The binder covered a largely helical surface of a GntR family transcriptional regulator from Sphingobacteriaceae, where charged and polar side chains lay among small hydrophobic patches. No experimental measurements were involved: all structures and binding effects were predicted by computation.

Target sequence: MEFRDNKAIYLQIAEYVCEHILLEKWQADQKIPSVREMAVTLEVNPNTVMRTYELLQNKNIINNKRGIGFFVAEEAVANVKSYRKAQFMEDELPIVFRNIYLLNIDFEELQTRYNTFVKENF

Starting minibinder, 90 residues: SREERLLRVVFAVYMDMSDREADEFIDFLFEKFPEELRGYDRQYVPLSRILARIAERRGAEAAVEAFEEFLRRRGLERYLRELRRRLRGV

Backbone model:
């Protein structure tokens, strides 16, 4: 995994985990890599992975079973969607809407571009 | 409780710090509270557990004061102002 320089590494790991859950690569009650395993795989400090896992536990996206490991929470998909959607709607979407308004961009064109994007990337 | 709110403020400001700054704060806590944190593995113990142990042994105010000291010593004035702003709401 390559990390961008403009965002904290622990948040980028959080995005990685959230995407696996949204794409159903990891399912509810499935065990996810341990902090050590993830740190080795991503070539990052274990403390950074632990910081990520603390964030995700606080959002009820993963949970810890002591002595066993970390697992995808039962409600993980809903909680990931809530977390990511709120962030997108509040922080990103207004900027997009401003440009759509100012540039008179047609929503029909946006729909076409969205459909193409989904087909090409998912 | 007030203690829980204080620890949540510390945690929230910590989550805004860079990866390096966050790691350095963990190191600082182990240096400042060696007896309280005895037995914890520094590489794997979550901050929330560290803060809970400090609050248990010294009170949540001790964790807040340690964070202020860390931020001040490192010249992290933006985070220090943010910490103080959030503490006024507690």
């Amino acid at each position: 995994m390559e990390f961008r320089d403009n965002k904290a590494i622990y948040l980028q790991i959080a995005e990685y985990v959230c995407e696996h859950i949204l794409l159903e690569k990891w399912q509810a009650d499935q065990k996810i890599p341990s902090v050590r395993e993830m740190a080795v795989t991503l070539e990052v400090n274990p403390n950074t992975v632990m910081r990520t896992y603390e964030l995700l536990q606080n959002k009820n996206i993963i949970n810890n079973k002591r002595g066993i490991g970390f697992f995808v929470a039962e409600e993980a998909v809903a909680n990931v969607k809530s977390y990511r959607k709120a962030q997108f709607m509040e922080d990103e979407l207004p900027i997009v809407f401003r440009n759509i308004y100012l540039l008179n961009i047609d929503f029909e064109e946006l729909q076409t571009r969205y459909n193409t994007f989904v087909k090409e990337n998912f | 409780s007030r203690e829980e709110r204080l620890l949540r403020v510390v945690f929230a400001v910590y989550m805004d710090m860079s990866d390096r700054e966050a790691d350095e704060f963990i190191d600082f806590l182990f240096e400042k509270f060696p007896e309280e944190l005895r037995g914890y593995d520094r590489q794997y113990v979550p901050l929330s557990r560290i803060l809970a142990r400090i609050a248990e042994r010294r009170g949540a105010e001790a964790a807040v004061e340690a964070f202020e000291e860390f931020l001040r010593r490192r010249g992290l004035e933006r985070y220090l102002r943010e910490l103080r702003r959030r503490l006024r709401g507690v």

At the start, target Arg51 was surrounded by binder Tyr14, Met15, Met17, Ser18, Asp19 and Ala22. Target Glu54 met binder Phe11, Pro46, Leu47 and Ser48, while a binder loop laid Tyr44 against target Val35, Arg36 and Pro46. Each variant was made from the incumbent, the best binder design up to that point.

## Variant 1

D23E+L47M altered binder Asp23, which grazed target Asn45 and Asn47, and binder Leu47, whose backbone hydrogen-bonded to target Glu54. The pair was predicted to be advantageous and became the incumbent. Binder Glu23 rested on target Asn45 and bonded to Thr48, probably through its longer reach, while binder Met47 kept the backbone bond. Binder Ile26 and Gln43 also gained packing against target Asn47 and Pro46, respectively.

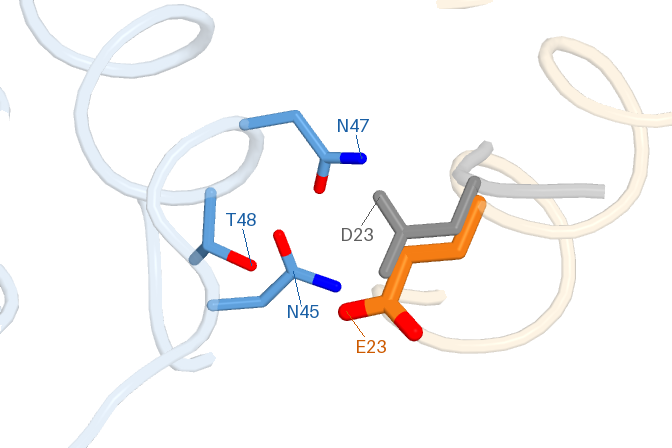
D23E beside target Asn45, Asn47 and Thr48, with the old side chain gray, the new one orange and target residues blue. Each close-up shows one of several predicted models, with close polar atoms joined by dashes; some don't hold up in repeat predictions, and the text doesn't count them.

## Variant 2

D19F+I26N changed the binder's second helix. Its Asp19 had packed against target Ala8 and Ile9, hydrogen-bonded to the backbone of Ile9 and Tyr10, and formed a salt bridge with Arg51; its Ile26 had touched target Asn47. The mutations were predicted to be severely damaging. No reliable binding geometry emerged, plausibly in part because phenylalanine could supply none of the carboxylate's polar bonds.

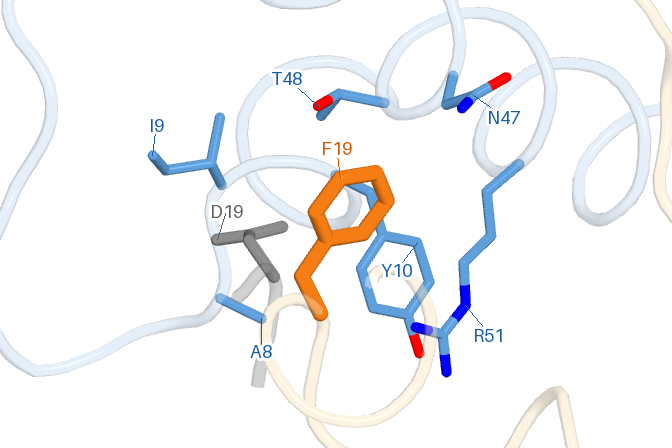
D19F near target Ala8, Ile9, Tyr10 and Arg51.

## Variant 3

F11S+V45Y replaced binder Phe11, which lay against target Glu54, and binder Val45, a loop residue skimming target Met50. The modelled interface deteriorated sharply, leaving the binder's placement uncertain. Lost aromatic packing or a crowded loop could have been responsible.

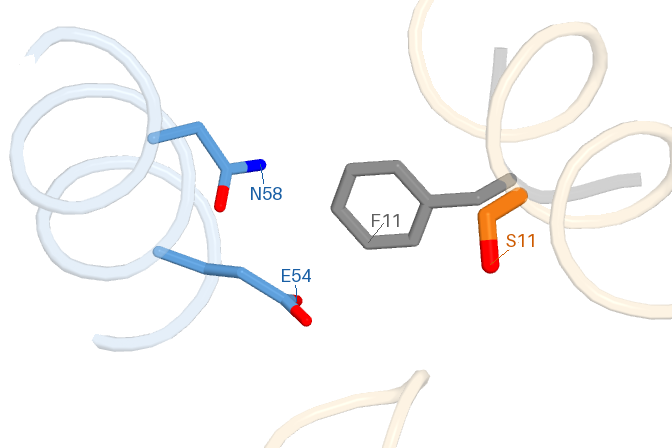
F11S beside target Glu54 and Asn58.

## Variant 4

M15Y+D19M exchanged binder Met15, nestled against target Tyr10, Arg51 and Leu55, and binder Asp19, the charged partner of target Arg51. This was predicted to weaken binding greatly, and no dependable complex was obtained. Methionine lacked aspartate's charge, and the rigid tyrosine may also have fitted poorly.

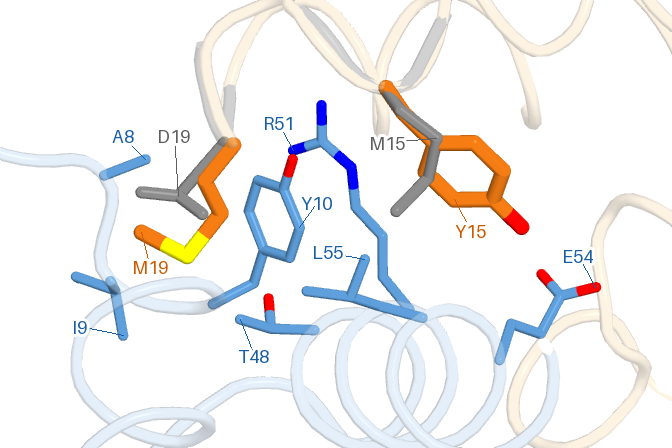
M15Y+D19M laid onto the incumbent's pose, near target Ile9, Tyr10, Arg51 and Leu55.

## Variant 5

D19F+Q43R+R78E again replaced binder Asp19. It also changed binder Gln43, which touched target Pro46 and shared a backbone hydrogen bond with Asn47, and binder Arg78, which had no consistent target contact. The combination was predicted to be highly damaging. The binder could not be placed with confidence, and the missing carboxylate was again a likely contributor.

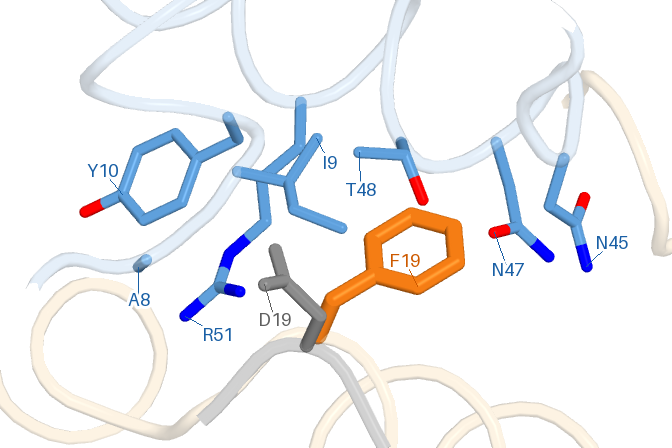
D19F superimposed on the incumbent's pose, near target Ile9, Tyr10 and Arg51.

## Variant 6

M17Y+Q43W+S48N altered binder Met17, backbone-bonded to target Arg51; binder Gln43, against target Pro46; and binder Ser48, which held target Glu54 through both backbone and hydroxyl. The modelled interface deteriorated. Backbone bonds survived, and binder Trp43 and Glu23 added contacts with target Asn45, but binder Asn48 made no side-chain bond to target Glu54. That loss may have outweighed the gains.

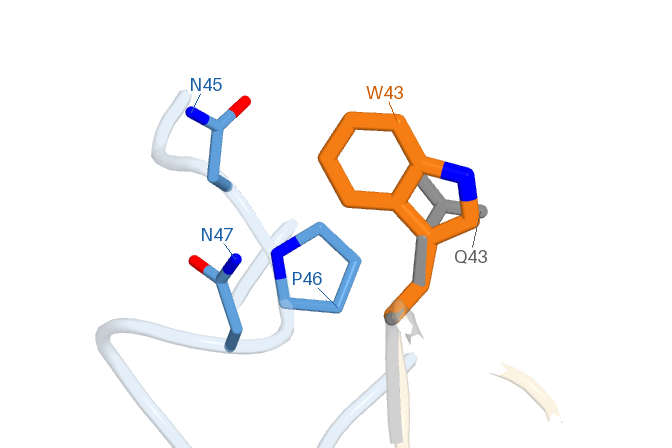
Q43W alongside target Asn45, Pro46 and Asn47.

## Variant 7

F11Y+Q43L changed binder Phe11 and Gln43, which rested on target Glu54 and Pro46, respectively. The pair was predicted to strengthen binding and was carried forward. Binder Tyr11 kept the ring packing and added hydrogen bonds to target Glu54 and Asn58, suggesting that a hydroxyl suited this polar patch. Binder Leu43 preserved the glutamine's contacts, while Ser18 lost its backbone bond to target Arg51.

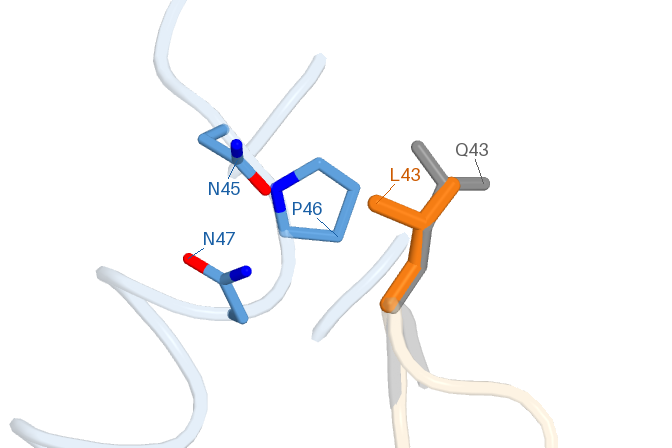
Q43L next to target Asn45, Pro46 and Asn47.

## Variant 8

Y11D+M15F+Y44D replaced binder Tyr11, bonded to target Glu54 and Asn58; binder Met15, against target Tyr10, Arg51 and Leu55; and binder Tyr44, which covered and hydrogen-bonded to target Arg36. Binding was predicted to weaken greatly. Binder Asp11 put a negative charge beside target Glu54, and binder Asp44 scarcely reached its patch. Repulsion and lost packing probably outweighed the wider contacts of binder Phe15 and a new salt bridge from binder Asp41 to target Arg36.

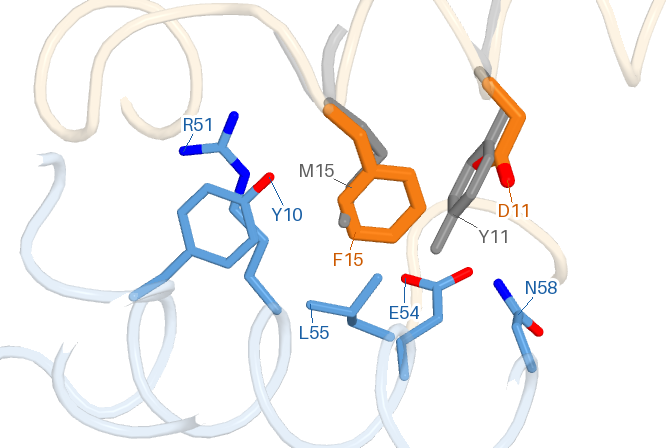
Y11D+M15F among target Tyr10, Arg51, Glu54, Leu55 and Asn58.

## Variant 9

Y11F+L43M changed binder Tyr11, the partner of target Glu54 and Asn58, and binder Leu43, on target Pro46. The pair was predicted to be damaging. Binder Met43 reproduced the leucine's contacts, whereas Phe11 packed without hydrogen bonding. This pointed to the hydroxyl's value, although neither mutation was tested alone.

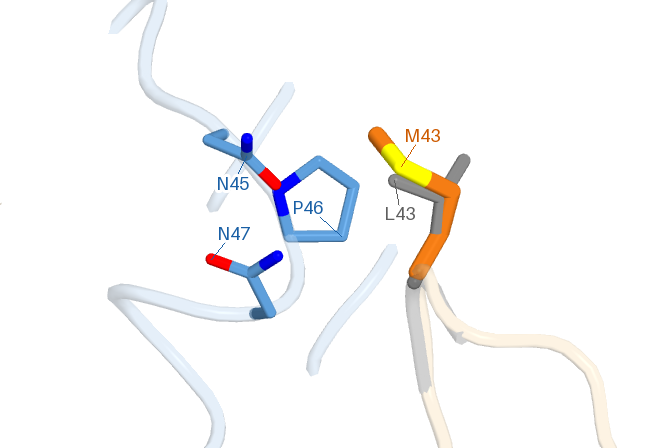
L43M beside target Asn45, Pro46 and Asn47.

## Variant 10

D27E+R57E+F67L fell in the binder's second, third and fourth helices, at positions without persistent target contacts. The set was predicted to be advantageous and became the incumbent. The new residues made no lasting contacts either, and binder Pro46 lost its packing against target Glu54, so the contacts did not explain the gain.

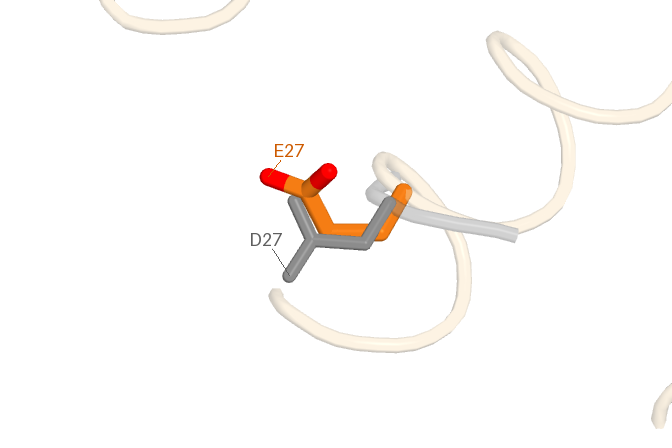
D27E, with no target residue near enough to be drawn.

## Variant 11

E23D+L43Y shortened binder Glu23, which reached target Asn45 and Thr48, and enlarged binder Leu43, beside target Pro46 and Asn47. The modelled interface deteriorated markedly. Binder Asp23 bonded to target Asn45 instead of Thr48, and binder Tyr43 lost the backbone bond to target Asn47. Shorter reach and a shifted loop may both have contributed.

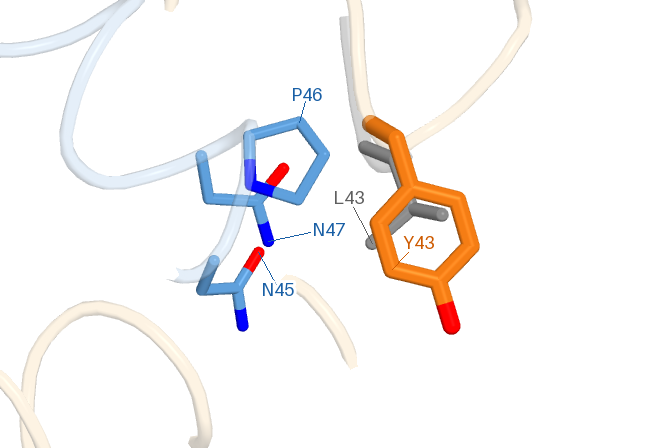
L43Y near target Asn45, Pro46 and Asn47.

## Variant 12

Y11Q+S18E+I26F replaced binder Tyr11, bonded to target Glu54 and Asn58; binder Ser18, now just brushing target Arg51; and binder Ile26, on target Asn47. The mutations were predicted to be severely damaging. No trustworthy arrangement emerged, so loss of the tyrosine ring remained only one possible cause.

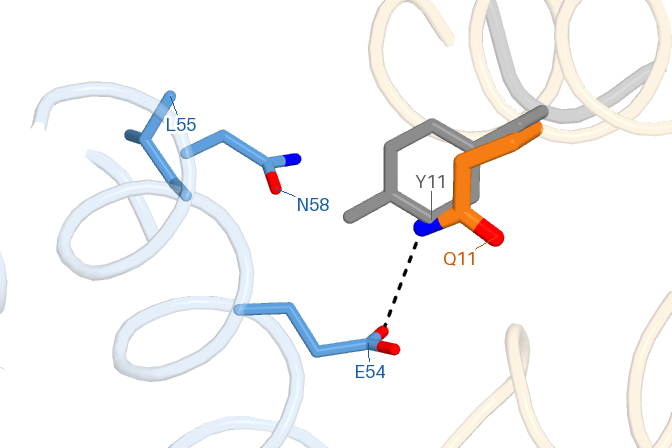
Y11Q with target Glu54, Leu55 and Asn58.

## Variant 13

E23G+M47Y altered binder Glu23, in contact with target Asn45 and Thr48, and binder Met47, backbone-bonded to target Glu54. This was predicted to weaken binding substantially, and the geometry of the complex was uncertain. Glycine offered no side chain and may have loosened the helix, though the bulky tyrosine could also have interfered.

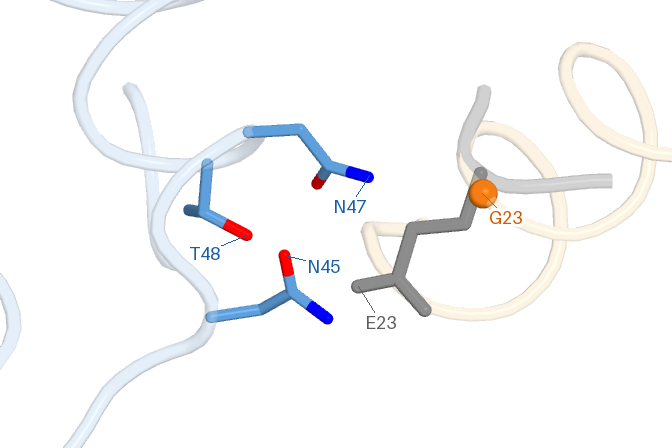
E23G near target Asn45, Asn47 and Thr48.

## Variant 14

M17Y+V45W introduced aromatic rings at binder Met17, whose backbone engaged target Arg51, and binder Val45, in marginal contact with target Met50. The modelled interface deteriorated greatly. Contacts were essentially unchanged and offered no explanation, although large rings might have strained the binder's loops.

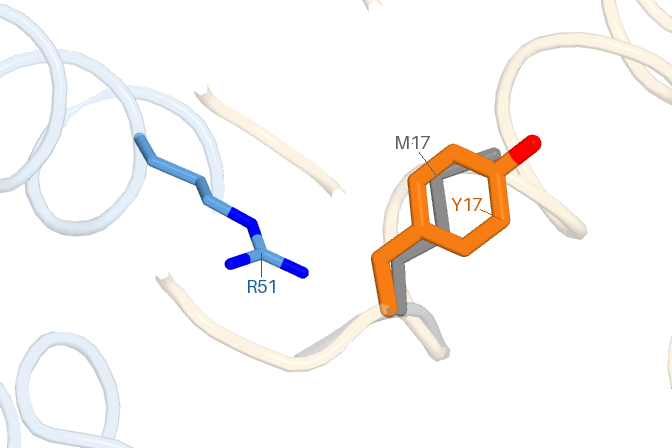
M17Y beside target Arg51.

## Variant 15

M15D+Y44L changed binder Met15, against target Tyr10, Arg51 and Leu55, and binder Tyr44, across target Val35, Arg36 and Pro46. The pair was predicted to weaken binding. Binder Asp15 kept only backbone bonds, and Leu44 lost the hydrogen bond to target Arg36 and contact with target Pro46. The binder's Asp19 salt bridge and its Tyr11 bond to target Asn58 also disappeared, suggesting that poorer packing unsettled neighbouring polar contacts.

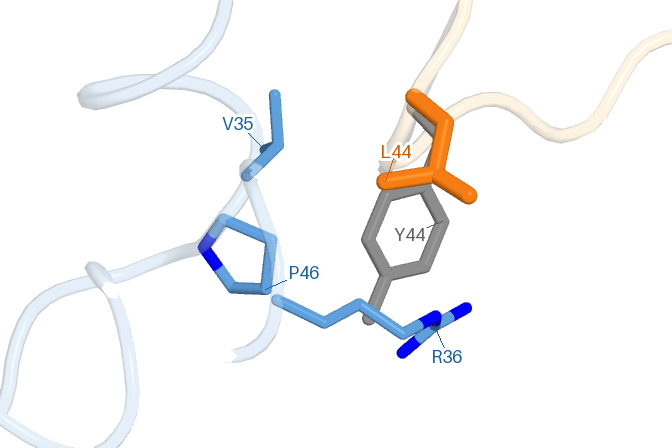
Y44L against target Val35, Arg36 and Pro46.

## Variant 16

L43N+Y44H+S48V altered binder Leu43 and Tyr44, which together covered target Val35, Arg36 and Pro46, and binder Ser48, bonded to target Glu54. The set was predicted to be highly damaging. Binder Asn43 lost the backbone bond to target Asn47, and binder His44 packed only against target Val35. Target Glu54 lost its side-chain bonds from binder positions 11 and 48, so the harm was probably spread over several sites.

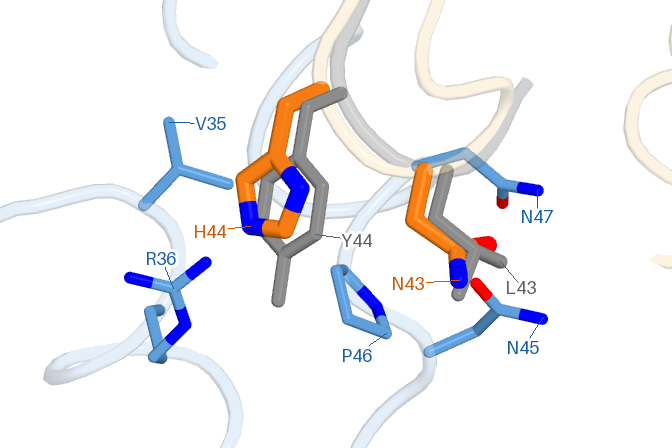
L43N+Y44H with target Val35, Arg36, Pro46 and Asn47.

## Variant 17

S18P+D19Y+M47L replaced binder Ser18, lightly touching target Arg51; binder Asp19, bonded to target Ile9, Tyr10 and Arg51; and binder Met47, backbone-bonded to target Glu54. Binding was predicted to weaken sharply, and no reliable placement was found. Leucine had been accommodated in the starting design, making the lost carboxylate or proline's rigidity likelier causes.

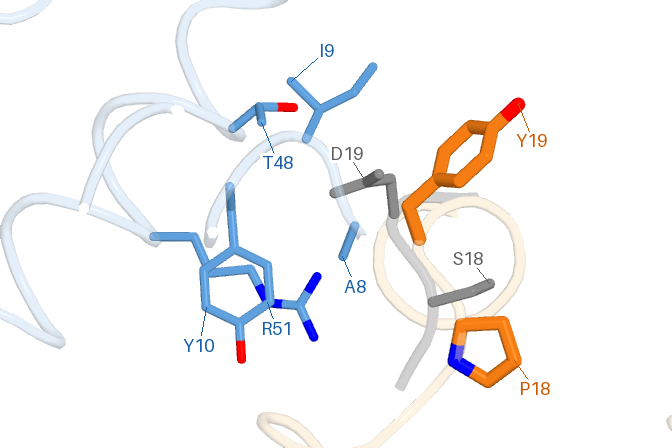
S18P+D19Y laid onto the incumbent's pose, near target Ile9, Tyr10 and Arg51.

## Variant 18

Y14M+Y44I exchanged binder Tyr14, lying against target Arg51, and binder Tyr44, spanning target Val35, Arg36 and Pro46. The modelled interface deteriorated severely. Binder Met14 kept just the backbone bond, and Ile44 packed only against target Arg36. Binder Asp41 gained a salt bridge to that arginine, but apparently could not compensate for the broad tyrosine rings.

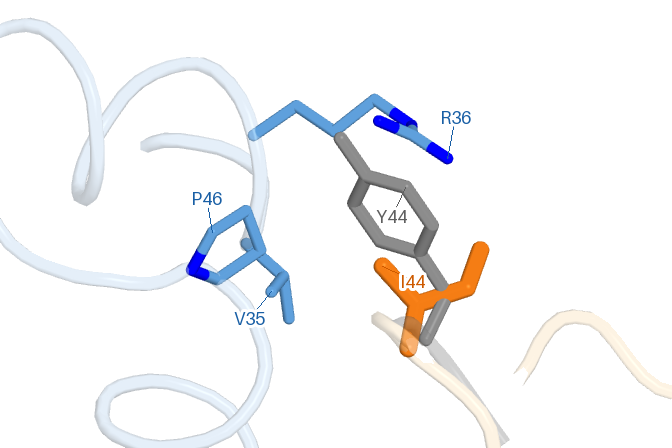
Y44I beside target Val35, Arg36 and Pro46.

## Variant 19

Y14R+P46L changed binder Tyr14 and Pro46, which rested on target Arg51 and Met50, respectively. The pair was predicted to be strongly damaging. Binder Arg14 still packed against target Arg51 but brought like charges together. Binder Leu46 reached target Met50 and Glu54, while binder Tyr11 lost its bond to that glutamate. Repulsion and a less constrained loop were both plausible causes.

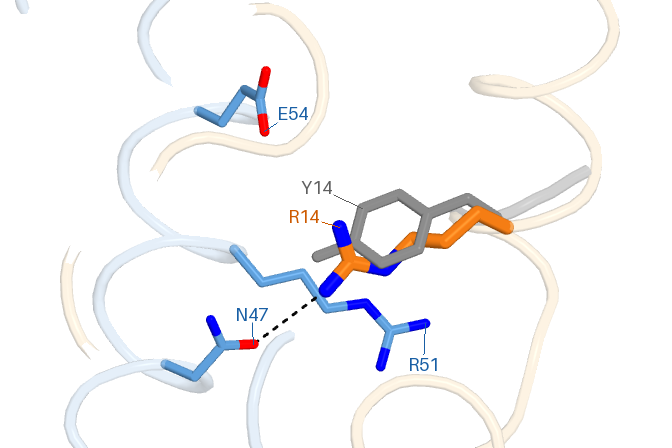
Y14R near target Asn47, Arg51 and Glu54.

## The resulting design

Variant 10 was the best overall. It carried F11Y+D23E+D27E+Q43L+L47M+R57E+F67L, and its confidently modelled interface improved greatly on the starting one.

Final sequence: SREERLLRVVYAVYMDMSDREAEEFIEFLFEKFPEELRGYDRLYVPMSRILARIAEERGAEAAVEALEEFLRRRGLERYLRELRRRLRGV

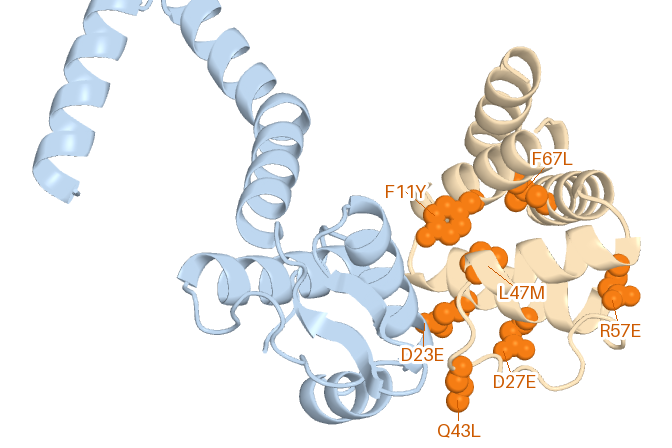
The whole final complex, with the target pale blue, the binder pale orange and side chains that differ from the start as orange spheres.

Because mutations always came in groups, preferences at single positions remained inferences. Around target Arg51, the predictions favored a binder with a tyrosine ring at 14, a flexible hydrophobic methionine at 15, and backbone hydrogen bonds from 14, 15 and 17. They also favored aspartate at binder position 19, pairing with both that arginine and the target backbone; every variant lacking it lost a reliable placement.

At target Glu54, the predictions favored hydroxyl donors, binder Tyr11 and Ser48. Along target Asn45 to Thr48, they favored the reach of binder Glu23 and the aliphatic packing of binder Ile26 and Leu43, with the latter's backbone bond intact. Over target Val35, Arg36 and Pro46, they favored binder Tyr44, which combined a broad ring with a hydrogen bond. They argued against like charges beside target Arg51 or Glu54, smaller replacements for the interface tyrosines, and bulky aromatics at binder positions 17, 43, 45 and 47.